Designing a nanobody against an Anaplasma DUF3168 protein

A glutamate projects from a helix of the target, a DUF3168 domain-containing protein from Anaplasma, about one turn from an alanine and a leucine. A nanobody covering this site therefore meets a negative charge right beside a hydrophobic patch. All structures here are computed, and every change in binding is judged from a prediction of the interface, with nothing measured at the bench.

Target sequence: MSIADLYALALERLRSDHNVRNLVSSVYEQAPTVASVPYANLHIRNSEDITTFDRAACKVHMTCYIFSYSIIETIEIIKHAKNVLQRLLQELELTFIGRGYRVVQKGETFQSALSFEVLIDDSPKIRE

Starting nanobody: EVQLVESGGGLVQAGGSLRLSCVASGITIGSNLMAWYRQPPGNERDWVATILGDIILYADSVKGRFTVSRDNAKNTLYLQMNSLEPEDTATYYCWDSSNKIWGQGTLVTVSS

Folding the sequences together gives this model.
């Protein structure tokens, strides 16, 4: 499975989940300038080649950014997004490595980042 | 130009089966991320299943009863629905994530 496949499946799963859909206006690849708060973005932060001489593998660092007017709402969105992504990776038989979240207040909005890593084995392809 | 057309809906008794088709035109669906959704009467659209290449994922409510398949020669996505329950009553939609288009839907009614 490629990094592009993982991203597409994660994005679609977040968009389809009832709990996430009830809390955010949308889950974006690239949020428009006038996105309705609350909303989320899903980003690939980086990938690390962890290939050994006998096995191709990479570690993909992903972040789900969440924008909200309420800290309680932010925490609920994070909880549901994490549960969705954990379930997806379990179904794909991939390892989910949670890296926690942090929240920053900018003006009246809370910007949060839910970070996680995924191990992709057997010759992953990076999609530009 | 690009469209998805669902068919195969109808009235069926509980425990019965139906097979839905989604025929694509103007695109080749072989590698696209595609999905089935359903909208029960008076409710919001629910996710049913997703296919991307050989990867197929199901909602818990349909797992083991519904099967998604793709026929690239016919440019068609299928949903085989077995052991139907009244709760499966909905309009079923085909979704192509790559082209961001919906089909028009096909109504499935499951009577008790």

Residues are numbered sequentially along each chain, without an antibody numbering scheme. The glutamate is target Glu12. In the starting model it forms a hydrogen bond with binder Tyr37, while binder Leu33, in CDR1, lies against it and against target Ala8 and Leu9. In CDR2, Leu52 and Ile55 also meet target Leu9, and Leu57 reaches target Glu91 and Leu92. The nanobody framework extends the interface: Trp47 rests on target Arg13 and Ser16, and Asp60 forms a salt bridge with target Arg87.

Step 1. T50Y/L57T, both in CDR2, scores far below the starting design. Binder Thr50 only grazes target Leu9 and Glu12, whereas Leu57 sits against target Glu91 and Leu92. The variant cannot be placed reliably, so its contacts are unknown. Tyrosine may crowd the helix and threonine may give up hydrophobic contact, but the effects cannot be separated.

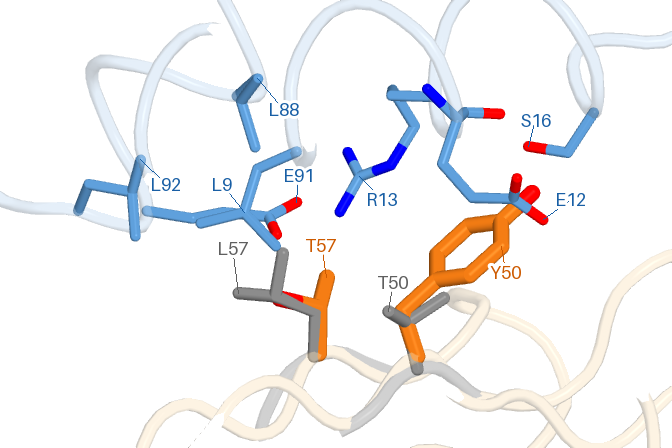
T50Y/L57T is laid onto the earlier pose near target Leu9, Glu12, Glu91 and Leu92, with old side chains gray, new ones orange and target residues blue. These views use one predicted model apiece and draw its polar contacts as dashes; only those that persist from model to model count as bonds in the text.

Step 2. S97R, in CDR3, is predicted to be strongly deleterious. Binder Ser97 lightly touches target Glu12, so an arginine might seem to offer a salt bridge, yet no dependable binding geometry emerges. One reading is that the space beside the glutamate is too tight for such a long side chain.

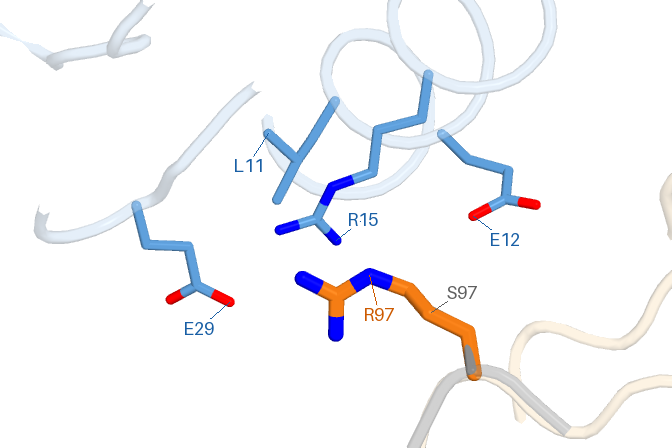
S97R is overlaid on the earlier pose with target Leu11, Glu12, Arg15 and Glu29.

Step 3. With L33I/K100W, the modelled interface deteriorates sharply. Binder Leu33 spans target Ala8, Leu9 and Glu12, while Lys100, in CDR3, has no consistent partner. The variant's position on the target is uncertain. Isoleucine branches closer to the backbone and may fit the helix less well, but the bulky tryptophan could also be responsible.

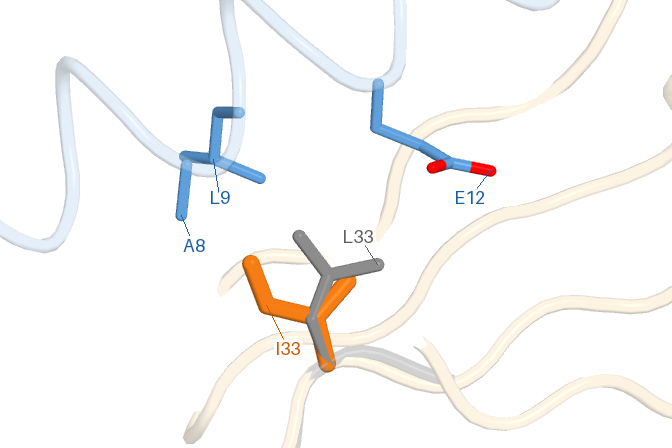
L33I is superimposed on the earlier pose beside target Ala8, Leu9 and Glu12.

Step 4. L57K is far inferior to the starting design by the score. Binder Leu57 leans on target Glu91 and Leu92, and although lysine could in principle pair with the glutamate, the prediction yields no convincing complex. This suggests that the position depends on hydrophobic fit, which a complementary charge does not replace.

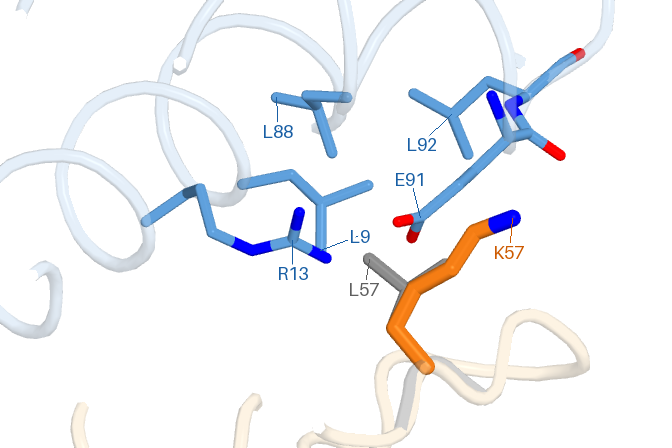
L57K is set on the earlier pose among target Arg13, Leu88, Glu91 and Leu92.

Step 5. L33K/I55F is expected to reduce affinity greatly. Both original binder residues touch target Leu9, and Ile55 also meets target Met1. The new contacts cannot be read with confidence. Lysine may bring its charge onto the nonpolar patch beside target Glu12, and phenylalanine may be too large, so either could account for the loss.

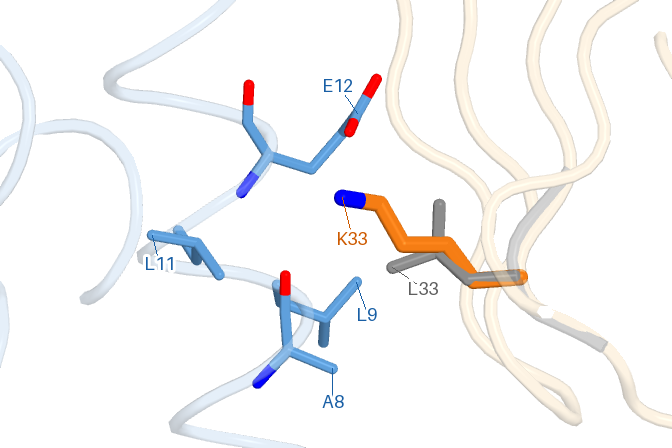
L33K is laid onto the earlier pose with target Ala8, Leu9, Leu11 and Glu12.

Step 6. I55V/L57V scores far below the starting design, which remains the best design so far. Both CDR2 side chains lose a carbon, and the model no longer settles on a clear placement. The valines plausibly fall short of target Met1 and Leu9 on one side and Glu91 and Leu92 on the other, though their separate costs are unknown.

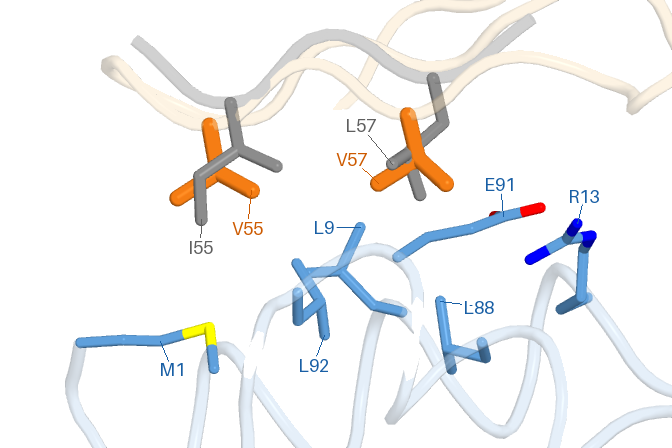
I55V/L57V is shown with target Met1, Leu9, Glu91 and Leu92.

Step 7. For S97R/K100H, the prediction is a strongly deleterious effect. Binder Ser97 brushes target Glu12, Lys100 makes no lasting contact, and the variant has no trustworthy orientation. Arginine alone is enough for a large loss in step 2, and histidine at position 100 does not rescue it.

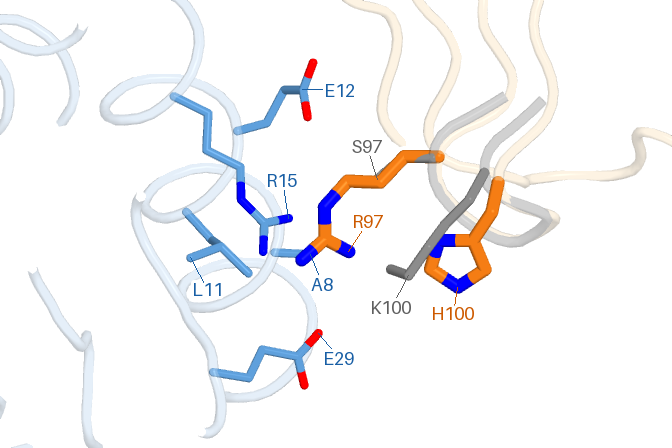
S97R/K100H is overlaid on the earlier pose near target Ala8, Glu12, Arg15 and Glu29.

Step 8. With T50N/D54K, both in CDR2, the modelled interface improves, and the pair is carried forward. Binder Asn50 grazes target Arg13 where threonine grazed Leu9 and Glu12, and position 54 has no stable partner before or after. Elsewhere, binder Glu44 gains a salt bridge with target Arg21, and binder Leu33 loses its packing against target Leu9. The nanobody may be seated a little differently, but the local contacts do not explain the gain, and neither substitution can be credited alone.

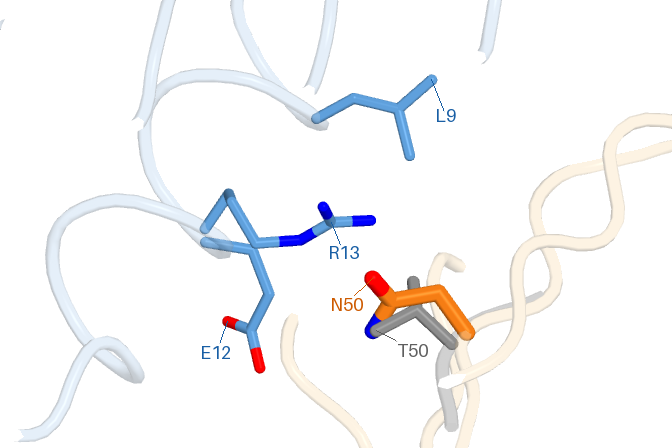
T50N is shown beside target Leu9, Glu12 and Arg13.

Step 9. S97G is inferior by the score to the best design so far. In that design, binder Ser97 now forms a hydrogen bond with target Glu12. Glycine removes the hydroxyl, and the variant's placement becomes doubtful. Small size is apparently not enough here: the hydrogen bond probably matters, and glycine may also loosen CDR3.

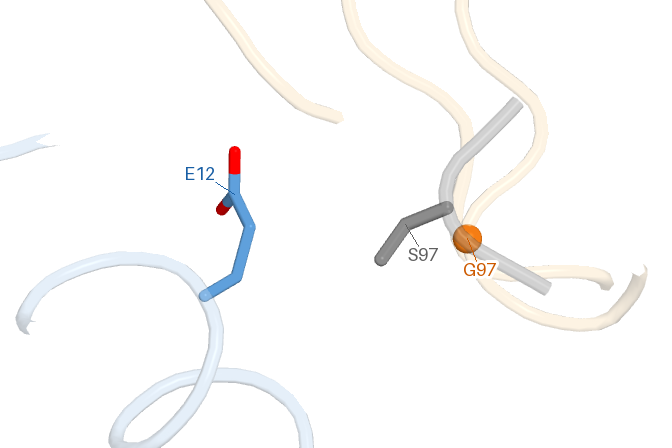
S97G is shown with target Glu12.

Step 10. A large reduction in affinity is expected from I55L/L57K. Binder Ile55 covers target Met1 and Leu9, and Leu57 contacts target Leu92, but the variant gives no reliable complex for comparison. Given step 4, lysine is a likely cause, which leaves the effect of leucine at position 55 unresolved.

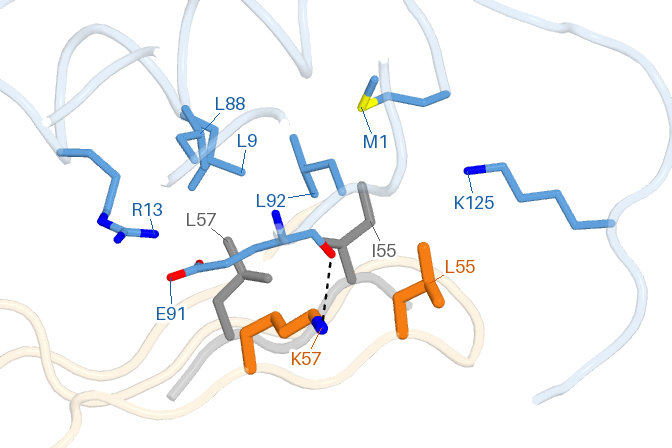
I55L/L57K appears with target Met1, Leu9, Glu91 and Leu92.

Step 11. G53N, in CDR2, is predicted to be beneficial and joins the best design so far. Binder Gly53 has no regular contact with the target, whereas Asn53 forms a hydrogen bond with target Asp5. An amide is a good donor for a carboxylate, and binder Leu52 already lies against this aspartate. The substitution is made alone, so the new bond is a reasonable explanation for the gain.

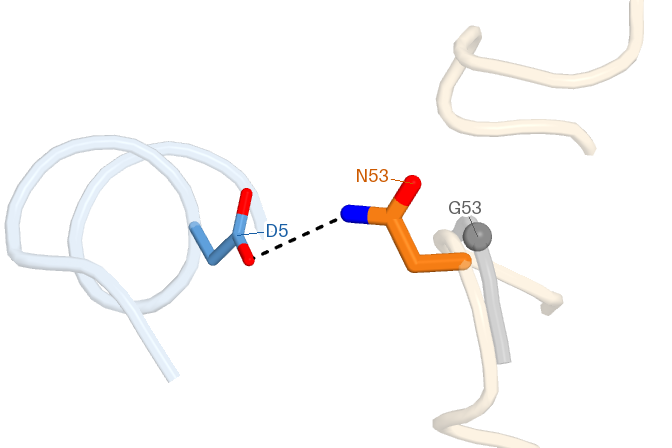
G53N is shown with target Asp5.

Step 12. L57I scores far below the best design so far. Binder Leu57 rests against target Leu92, and with isoleucine the docking is uncertain. The two side chains are equal in size and similarly hydrophobic, which points to shape. A need for leucine's nonpolar tip, branched farther from the backbone, would also fit the results with lysine, threonine and valine.

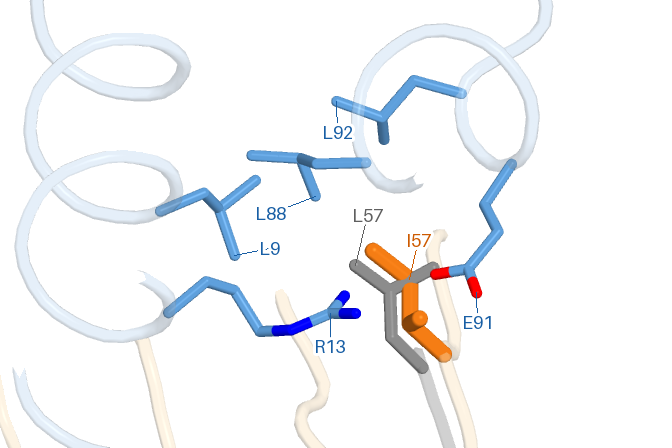
L57I appears among target Leu9, Leu88, Glu91 and Leu92.

Step 13. With S97H, the modelled interface deteriorates severely. A ring replaces the binder hydroxyl that bonds to target Glu12, and no well-defined arrangement results. Taken with arginine and glycine, this suggests that position 97 needs a side chain that is both small and able to donate a hydrogen bond.

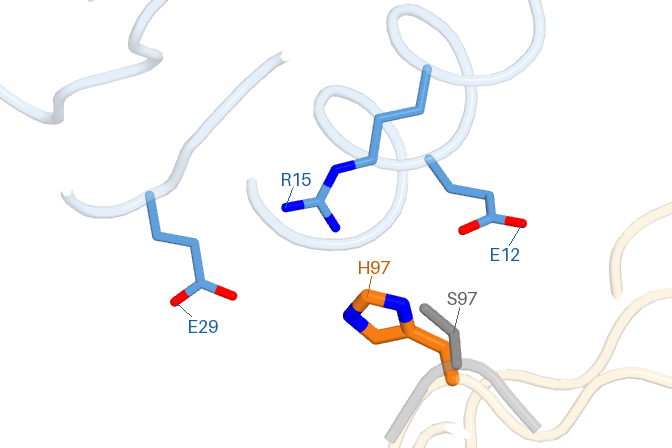
S97H is superimposed on the earlier pose with target Glu12, Arg15 and Glu29.

Step 14. L33I is predicted to be highly deleterious. In the best design so far, binder Leu33 again lies across target Ala8, Leu9 and Glu12, while the isoleucine variant cannot be positioned with assurance. Unlike step 3, this isolates the substitution. Leucine's shape and nonpolar character seem to suit this helix face, consistent also with the lysine in step 5.

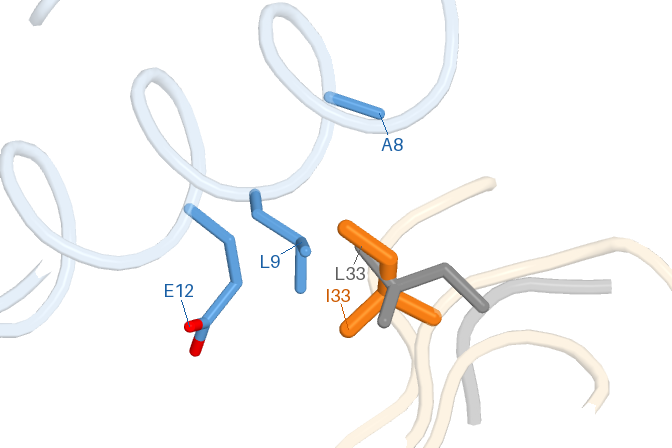
L33I is shown beside target Ala8, Leu9 and Glu12.

Step 15. A35V, in CDR1, is superior by the score and is kept. Binder Ala35 scarcely reaches target Glu12, whereas Val35 packs against it. The extra methyl groups probably fill a gap beside the glutamate, whose side chain offers a nonpolar stem as well as a charged tip.

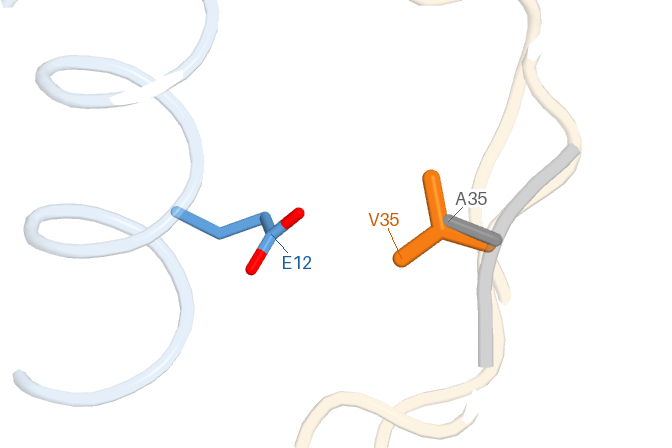
A35V is shown with target Glu12.

Step 16. V35A/I55V is expected to reduce affinity sharply. Binder position 35 returns to a marginal contact with target Glu12, and Val55 only skims target Met1, Leu9 and Leu92, where isoleucine packed against the first two. Reversing step 15 presumably explains part of the loss, and the size of the drop suggests that shortening Ile55 adds to it.

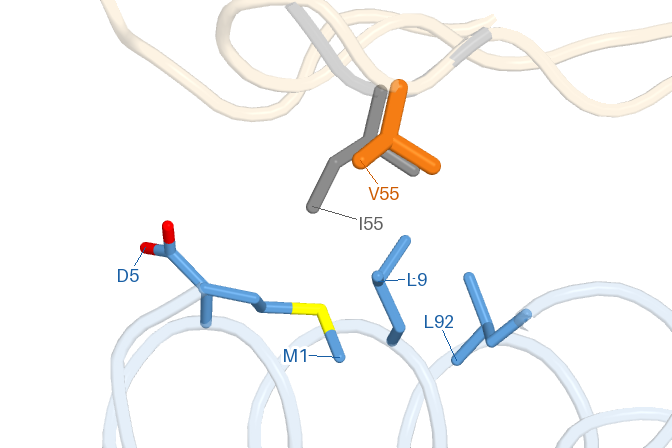
I55V appears with target Met1, Asp5, Leu9 and Leu92.

The best design overall comes from step 15 and carries A35V/T50N/G53N/D54K. It scores far above the starting design, although its interface is predicted with only moderate confidence.

Final nanobody: EVQLVESGGGLVQAGGSLRLSCVASGITIGSNLMVWYRQPPGNERDWVANILNKIILYADSVKGRFTVSRDNAKNTLYLQMNSLEPEDTATYYCWDSSNKIWGQGTLVTVSS

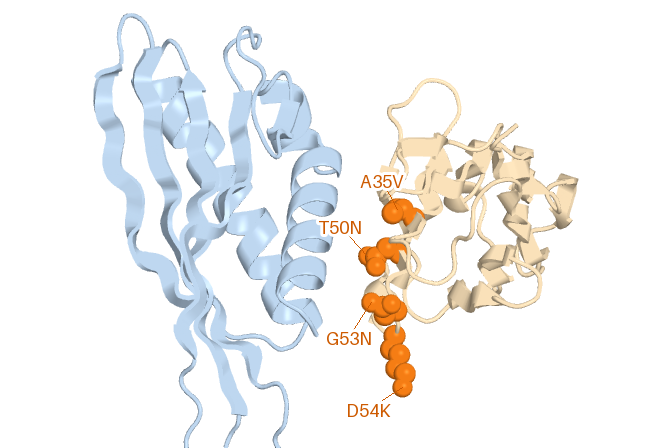
The final complex is shown with the target pale blue, the binder pale orange and the side chains of A35V/T50N/G53N/D54K as orange spheres.

The predictions favor a binder that surrounds target Glu12 with neutral, closely fitting side chains. In the final model, binder Tyr37, Trp95 and Ser97 supply hydrogen bonds, while Leu33 and Val35 provide packing. Nearby, binder Leu52 and Ile55 cover target Leu9, Leu57 meets target Glu91 and Leu92, and the amide of Asn53 bonds to target Asp5. Binder Asn50 and Lys54 are supported only as a pair. Framework contacts with target Arg13, His18, Arg21 and Arg87 complete the interface, though no step tests them.

The predictions disfavor replacing binder Leu33 or Leu57, even with isoleucine, and either enlarging or removing the side chain of Ser97. Ile55 also looks worth keeping, although it is never changed alone. Positive charges at binder positions 33, 57 and 97 appear only in designs that score far lower, despite the target glutamates nearby. The clearest predicted gains come from modestly enlarging a small residue to reach a hydrogen-bond partner or fill a gap, while leaving the existing hydrophobic contacts in place.